# A nanobody against ribosomal protein L30

The starting design was a 126-residue nanobody whose three binding loops sat against a helix and the neighbouring strands of its target, the 50S ribosomal protein L30 from Alphaproteobacteria. All structures and changes in binding described here came from prediction, not experiment.

Target sequence: MGTIKVTQVKSPIGRRKDQRETLVGLGLNKLHRTRVLADNPATRGRVEKVKHLVVFETLDGAETAKG

Starting nanobody: EVQLVESGGGLVQPGGSLRLSCAASGRTSSLALMAWFRQAPGQEREFVAGIGLFGGDTLYADSVRGRFTNSRDNSKNTLYLQMNSLRAEDTAVYYCAASRTGSPDLEYRPSFYKYWGQGTLVTVSS

Backbone model:
Amino acid sequence: MGTIKVTQVKSPIGRRKDQRETLVGLGLNKLHRTRVLADNPATRGRVEKVKHLVVFETLDGAETAKG
Amino acid sequence: EVQLVESGGGLVQPGGSLRLSCAASGRTSSLALMAWFRQAPGQEREFVAGIGLFGGDTLYADSVRGRFTNSRDNSKNTLYLQMNSLRAEDTAVYYCAASRTGSPDLEYRPSFYKYWGQGTLVTVSS
């Protein structure tokens, strides 16, 4: 099962209410906070909506390739 | 690991159109961003267009906005670049690039992308 690691790197101050609410829905309520979330369409959509405020990385550990 | 293979390059007259394809294979479920860069002789690679694989939103360099359309096949990790109204200055090797990460303000930089294709040459000439 894949996951998405998301870290808030920009403040939502001055951003639209829906963007701030999306961050809160992801569990991102403080600058530099990191959450690991399930990788599904709903989560991907939320991350995309706030992509300008976060750094994110997909983690698909079940499919880690070996050299 | 991810392999990217570009195709669709060629010779085209000014004002013409060309569609580039970038096929991704391997661990493609981990990709979050794909982008097109181009490099003309004697120049640095420059960002052309990018697409977020979560929502499909696209971002374009000012020099190509309105002429190029970036898109992807929902059933494949295949990225397309539809290039219309081509000009001589669009002549370059076009590269597909991909990243597992997304970050504000870094998407335009070649150093942000881990995976790169071999390039496909586009020549716009009379």
């Amino acid at each position: 099962m894949g996951t998405i690691k998301v870290t808030q790197v920009k403040s939502p101050i001055g951003r639209r209410k829906d963007q701030r609410e999306t961050l809160v829905g992801l569990g991102l309520n403080k600058l530099h906070r990191t959450r690991v979330l399930a990788d599904n369409p709903a989560t991907r959509g939320r991350v995309e909506k706030v992509k300008h405020l976060v750094v994110f990385e997909t983690l698909d550990g079940a499919e880690t390739a070996k050299g | 690991e991810v392999q990217l293979v570009e195709s669709g390059g060629g010779l085209v007259q000014p004002g013409g159109s060309l569609r580039l394809s970038c096929a991704a294979s391997g661990r493609t479920s981990s990709l979050a961003l794909m982008a097109w860069f181009r490099q003309a002789p004697g120049q640095e690679r420059e960002f052309v267009a990018g697409i977020g694989l979560f929502g499909g939103d696209t971002l374009y360099a000012d020099s190509v906005r309105g002429r190029f359309t970036n898109s992807r096949d929902n059933s494949k990790n295949t990225l397309y670049l539809q290039m219309n109204s081509l000009r001589a200055e669009d002549t370059a090797v076009y590269y597909c690039a991909a990243s597992r990460t997304g970050s504000p303000d870094l998407e335009y930089r070649p150093s942000f992308y881990k995976y790169w294709g071999q390039g496909t040459l586009v020549t716009v000439s009379s």

Residues are numbered sequentially along each chain, not by an antibody scheme. In CDR1, the backbones of Ser29 and Ser30 hydrogen-bonded to the target's Arg44 and Thr58. In CDR2, Phe54 lay across helix and strand. CDR3 paired its backbone with that of the target's Phe56 and Thr58, while its Arg100 and Asp105 formed salt bridges to the target's Glu57 and Lys10. Each variant was made from the best design so far, the baseline, and compared with it.

1. Gly102Phe added a side chain in CDR3, where glycine had made only a backbone hydrogen bond to the target's Phe56. The mutation was predicted to improve binding and entered the baseline. Phe102 kept that bond and also rested against the target's Lys51 and Phe56, probably burying nonpolar surface that glycine had left open.

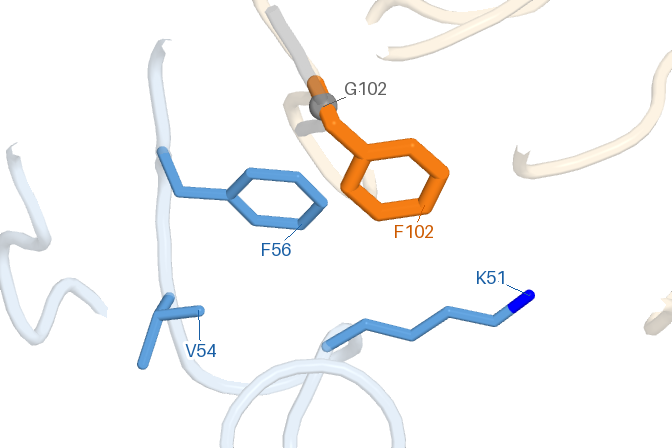
Gly102Phe, with the old residue in gray, the new side chain in orange, and target residues Lys51, Val54 and Phe56 in blue. Each close-up shows one of several predicted models, with close polar atoms joined by dashes; the text counts only contacts that most of the models share.

2. Phe54Ile and Gly55Ala changed neighbours in CDR2. Phe54 had touched the target's Ile4, Arg44, Val47, Glu48, Phe56 and Thr58, and the Gly55 backbone had hydrogen-bonded to Glu48. The pair was predicted to impair binding severely and was dropped. The nanobody could not be placed reliably, so no contacts could explain the loss.

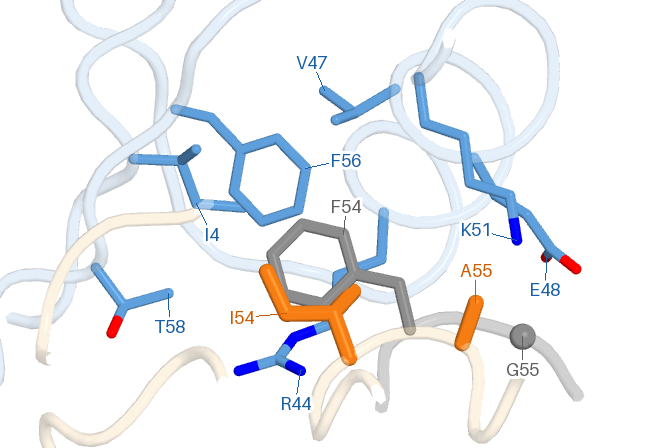
Phe54Ile and Gly55Ala, with target residues including Arg44, Glu48 and Phe56.

3. Asp57Asn and Asp105Gly removed two negative charges. Asp57 had formed a salt bridge to the target's Lys51 while lying near the like-charged Glu48, and Asp105 had paired with Lys10. This variant was predicted to impair binding, and the baseline stood. Asn57 only grazed its neighbours, Gly105 had no lasting contact, and the binder's Gly55 lost its bond to Glu48. The missing salt bridges were a plausible cause, though neither mutation was tested alone.

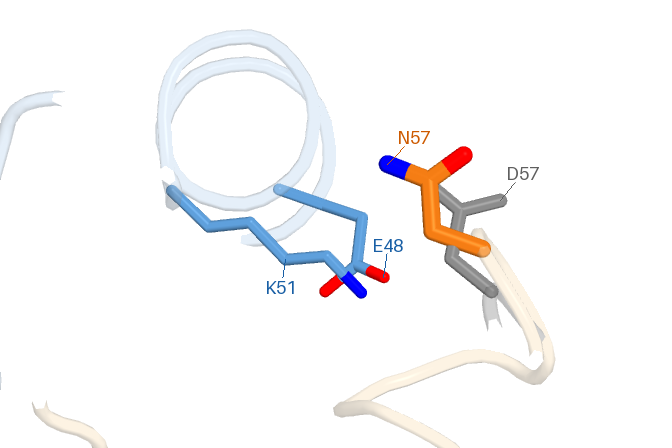
Asp57Asn beside the target's Glu48 and Lys51.

4. Ser30Tyr came with Asp57Gly. Ser30 had bonded through its backbone to the target's Thr58, and Asp57 had paired with Lys51. Predicted binding was essentially unchanged, and neither mutation was kept. Tyr30 retained the backbone bond and leaned on the target's Asp60, while Gly57 scarcely reached Lys51. Unless tyrosine offset a loss, Asp57 was dispensable, which cast suspicion on Asp105Gly in the previous variant.

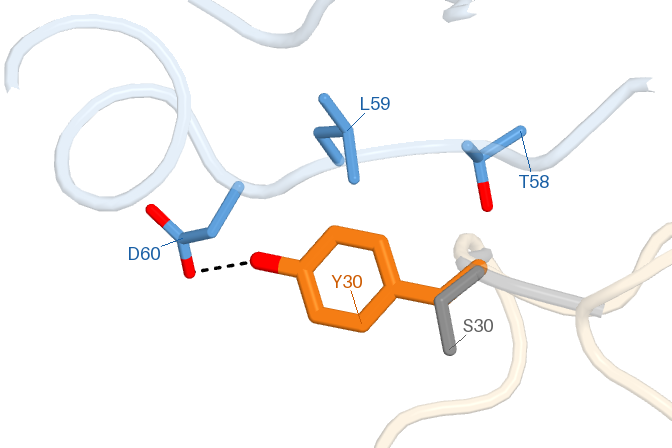
Ser30Tyr beside the target's Thr58, Leu59 and Asp60.

5. Phe54Trp enlarged the ring lying between the target's helix and strand, and Pro104Gly removed a proline that had touched the target's His52. Together they were predicted to impair binding greatly and were discarded. No dependable bound structure emerged. Tryptophan may have been too bulky, or glycine may have loosened CDR3.

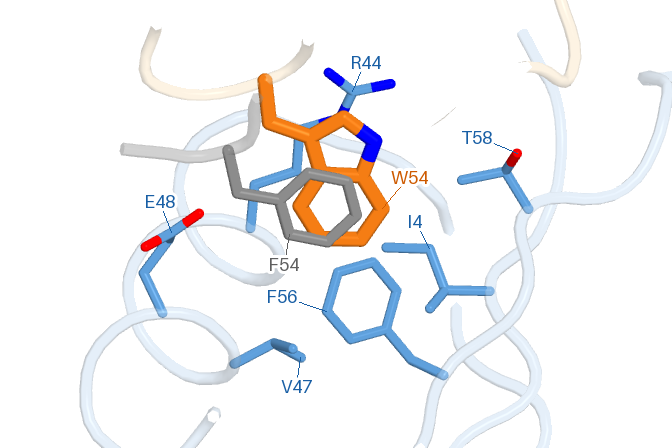
Phe54Trp among target residues including Ile4, Arg44, Val47 and Phe56.

6. Pro104Thr replaced the same proline beside the target's His52. It was predicted to improve binding and joined Phe102 in the baseline. Thr104 touched both Lys51 and His52 on the target. A small hydroxyl-bearing side chain may have suited this polar end of the helix, or the loop may have settled better without proline's constraint.

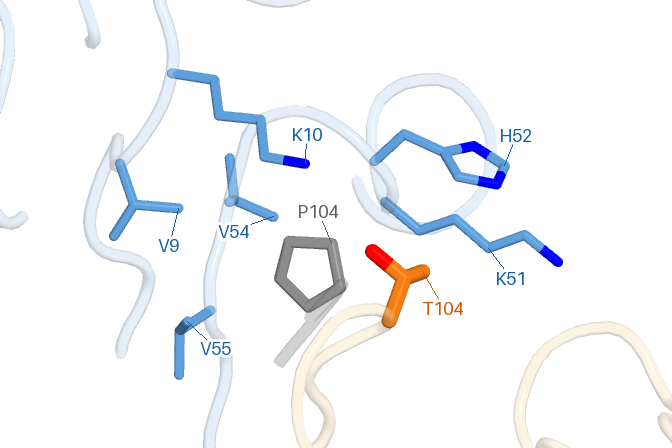
Pro104Thr, with target residues including Lys10, Lys51 and His52.

7. Arg27Gln was combined with Phe54Ile. Arg27 had formed salt bridges to the target's Asp60 and Glu63, and Phe54 had covered the patch around Val47 and Phe56. The combination was predicted to impair binding sharply and was set aside. Its placement was too uncertain to interpret, although it shared Phe54Ile with variant 2.

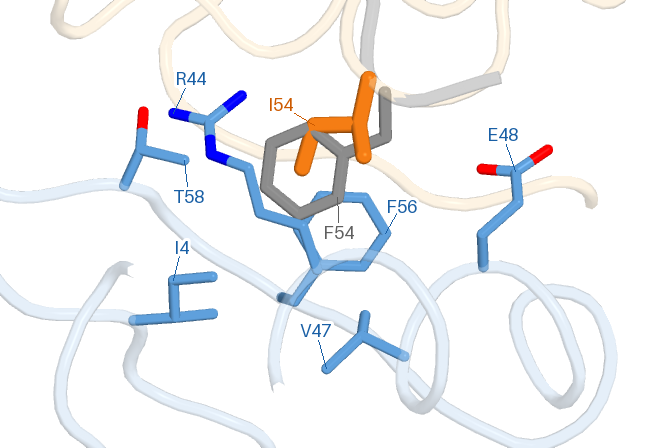
Phe54Ile among target residues including Arg44, Val47 and Phe56.

8. Arg27Val and Phe102Val put valine in two loops, replacing the arginine paired with the target's Asp60 and Glu63 and the ring lying on its Lys51 and Phe56. A large impairment of binding was predicted, so the baseline stayed. There was no trustworthy model of the complex. Valine may have been too short to cover Phe56, but its effect could not be separated from the loss of arginine.

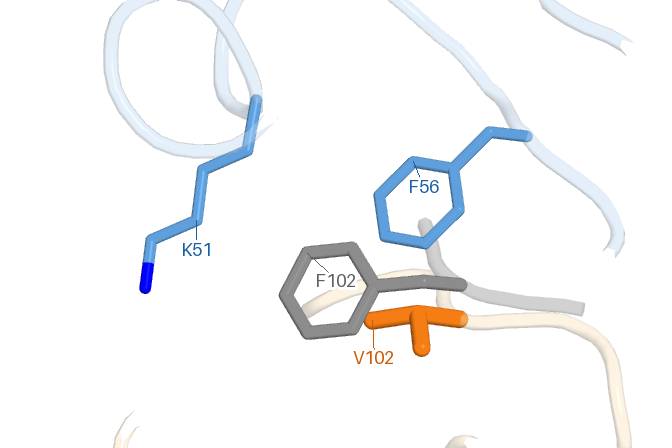
Phe102Val beside the target's Lys51 and Phe56.

9. Ser103Phe and Thr104Asp altered adjacent CDR3 residues. Ser103 had just brushed the target's Val55, and Thr104 had rested on Lys51 and His52. The mutations were predicted to impair binding heavily and were not retained. Phe103 lay against the target's Val9 and Val55, but Asp104 hardly reached Lys51 or His52. Elsewhere, the binder's Arg27 gained packing against Asp60, and its Phe54 lost touch with Val47. The new ring may have displaced the loop, or aspartate may have been costly to strip of water, even near a lysine.

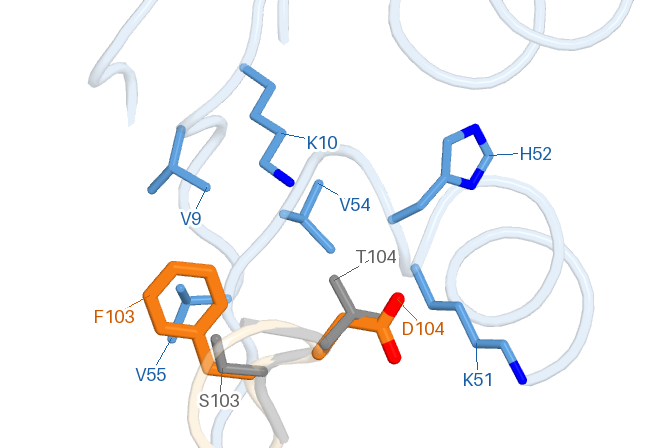
Ser103Phe and Thr104Asp, with target residues including Val9, Lys51, His52 and Val55.

10. Phe54Ile was next made alone, removing the ring that had touched the target's Ile4, Arg44, Val47, Phe56 and Thr58. It was predicted to impair binding severely and was rejected. Again no reliable placement was found. This mutation could thus have accounted for variants 2 and 7, perhaps because isoleucine left the patch underfilled in those designs.

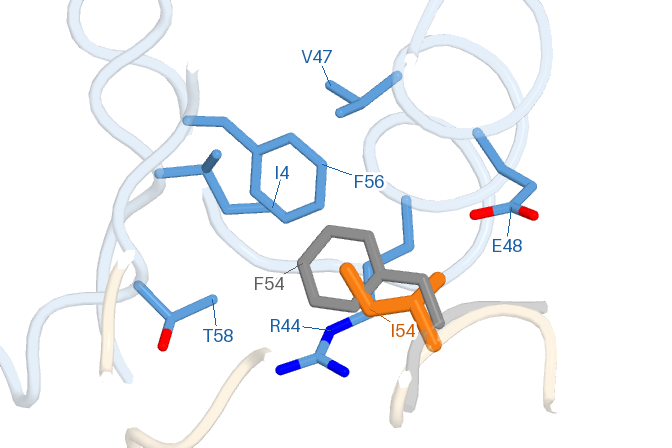
Phe54Ile, with target residues including Ile4, Val47, Phe56 and Thr58.

11. Ala32Val enlarged a CDR1 residue that had touched the target's Phe56. Binding was predicted to stay about level, and the baseline kept alanine. Val32 reached the target's Thr58 as well as Phe56, while the binder's Phe54 lost contact with Val47, so a gain and a loss may have cancelled.

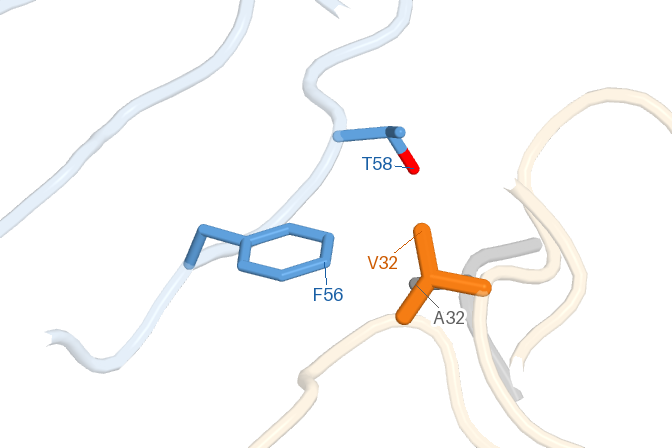
Ala32Val beside the target's Phe56 and Thr58.

12. Ala32Val and Phe54Ile were then made together, at two positions that had both touched the target's Phe56. The pair was predicted to improve binding and became part of the baseline. Val32 lay against Phe56, and Ile54 against the target's Arg44, Glu48 and Phe56. Separately, one mutation had been neutral and the other very damaging, so the gain belonged to the combination. The two side chains probably shared a space, with growth at one position complementing shrinkage at the other.

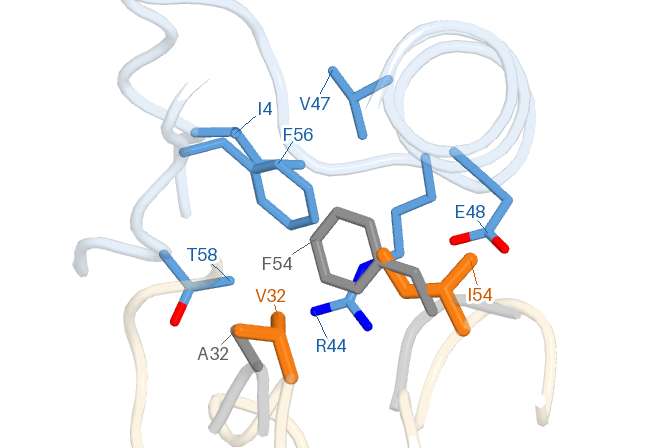
Ala32Val and Phe54Ile, with target residues including Arg44, Glu48 and Phe56.

13. Ile54Leu and Phe102Leu changed two residues that met the target's Phe56. Ile54 had also touched Arg44 and Glu48, and Phe102 had touched Lys51. This variant was predicted to impair binding greatly and went no further. It gave no credible bound arrangement. Since both replacements were hydrophobic, shape probably mattered at one position or both.

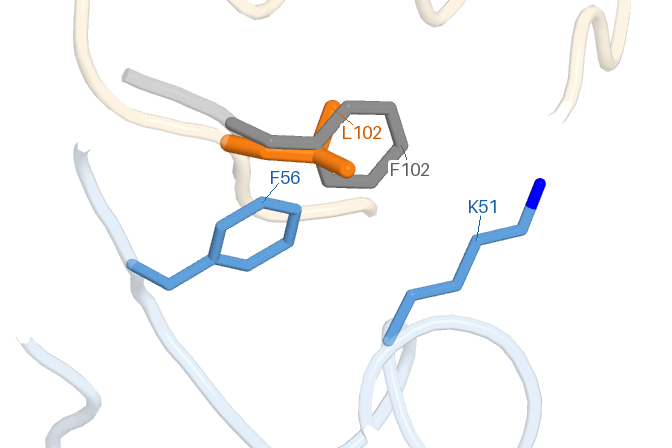
Phe102Leu beside the target's Lys51 and Phe56.

14. Arg27Lys exchanged one positive residue for another at the salt bridge to the target's Asp60. Predicted binding hardly moved, and arginine stayed. Lys27 made no persistent contact with the target, suggesting that this bridge contributed little.

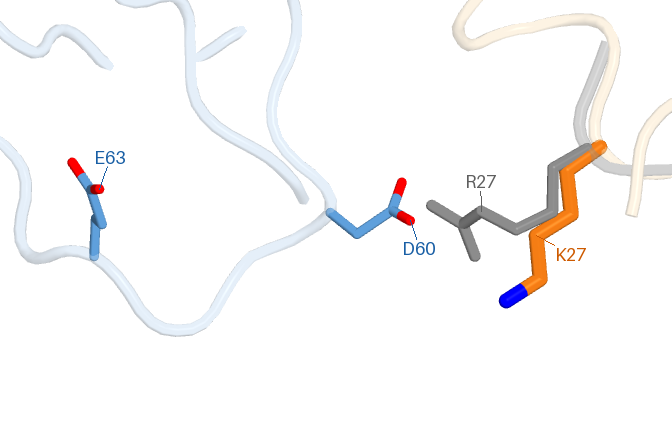
Arg27Lys with the target's Asp60 and Glu63.

15. Ser30Phe placed a ring where serine had hydrogen-bonded through its backbone to the target's Thr58. No appreciable change in binding was predicted, and the mutation was left out. Phe30 made the same bond and nothing more. As with tyrosine earlier, the side chain seemed to matter little at a position that worked through its backbone.

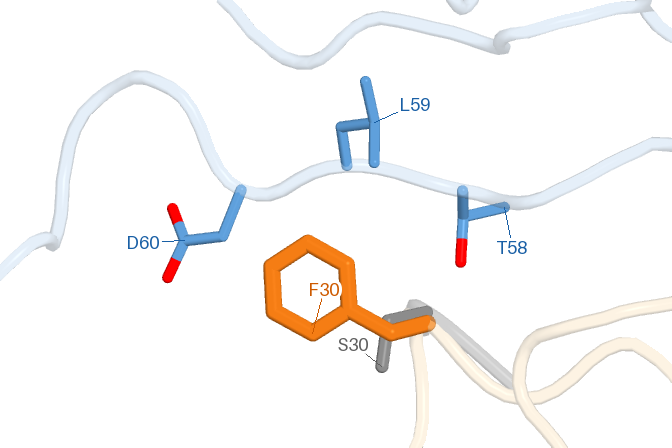
Ser30Phe beside the target's Thr58, Leu59 and Asp60.

16. Arg27Asn and Phe102Met replaced the arginine paired with the target's Asp60 and the ring against its Lys51 and Phe56. Binding was predicted to remain similar, so the baseline held. Asn27 hydrogen-bonded to Asp60. Met102 no longer rested on Lys51, but kept both the backbone bond and the side-chain contact with Phe56. Long, flexible methionine could apparently do much of the ring's work.

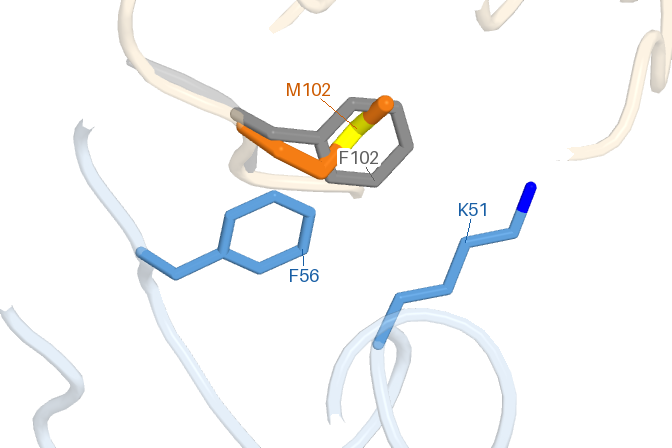
Phe102Met beside the target's Lys51 and Phe56.

17. Thr101Gln lengthened a CDR3 side chain that had lain against the target's Glu57. The mutation was predicted to leave binding much as it was and was not adopted. Gln101 touched the same residue, and its extra reach found no new partner.

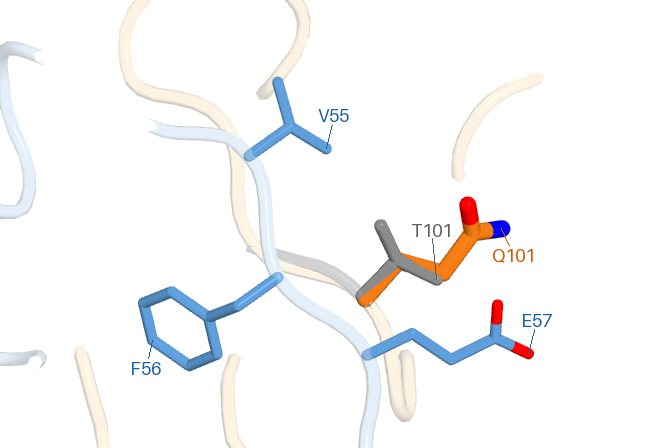
Thr101Gln beside the target's Val55, Phe56 and Glu57.

18. Thr101Val and Thr104Ser changed the threonines touching the target's Glu57 and His52, respectively. In the prediction, binding was about equal to that of the baseline, which was retained. Both contacts survived, suggesting that neither the hydroxyl of Thr101 nor the methyl of Thr104 was essential.

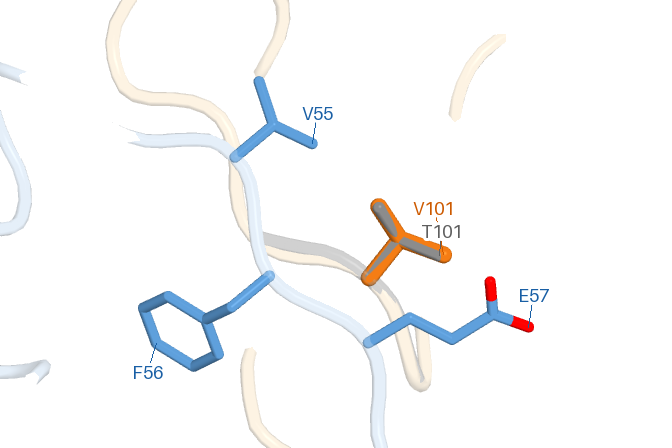
Thr101Val beside the target's Val55, Phe56 and Glu57.

19. Arg27Lys was paired with Thr104Asn, at the contacts with the target's Asp60 and His52. The variant was predicted to impair binding and was not carried forward. Lys27 only skimmed Asp60, while Asn104 still met His52. Because Arg27Lys alone had been neutral, asparagine was the likelier cause, though the contacts did not show why.

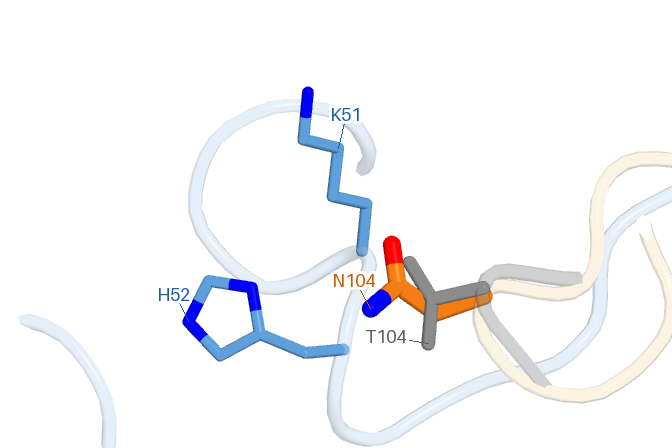
Thr104Asn beside the target's Lys51 and His52.

The best design overall was variant 12, carrying Ala32Val, Phe54Ile, Gly102Phe and Pro104Thr. It was predicted to bind far better than the starting nanobody, with moderate confidence in the modelled interface.

Final nanobody: EVQLVESGGGLVQPGGSLRLSCAASGRTSSLVLMAWFRQAPGQEREFVAGIGLIGGDTLYADSVRGRFTNSRDNSKNTLYLQMNSLRAEDTAVYYCAASRTFSTDLEYRPSFYKYWGQGTLVTVSS

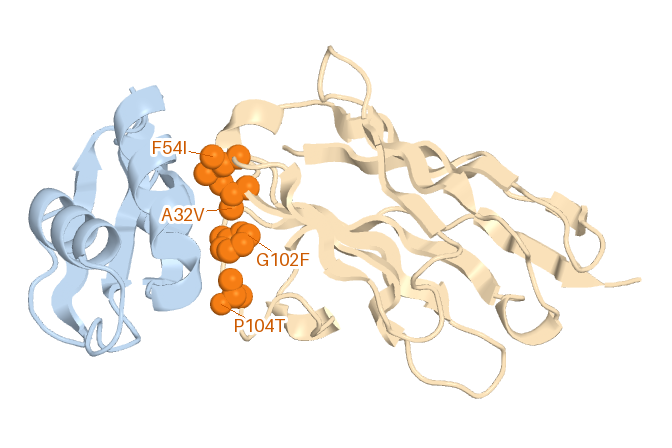
The final complex, with the target in pale blue, the binder in pale orange, and side chains that differ from the start as orange spheres.

Taken together, the predictions favored a binder that gathered hydrophobic side chains from positions 32, 54 and 102 around the target's Phe56, while positions 30, 100 and 102 held the same strand through backbone hydrogen bonds. Position 102 did well with phenylalanine and appeared to accept methionine. Positions 32 and 54 were best chosen together: Phe54 tolerated alanine or valine at 32, but Ile54 needed the valine, and that pairing did best.

Around this core, the predictions favored a small hydroxyl-bearing residue at 104, beside the target's His52, and more tentatively an aspartate at 105 to pair with its Lys10. Binder positions 27, 30 and 101 accepted several side chains without benefit. The clearest thing to avoid was Ile54 alongside Ala32. Tryptophan or leucine at 54, valine or leucine at 102, phenylalanine at 103, and glycine, aspartate or asparagine at 104 also appeared in variants with poorer predicted binding, although each was tested only with a second mutation.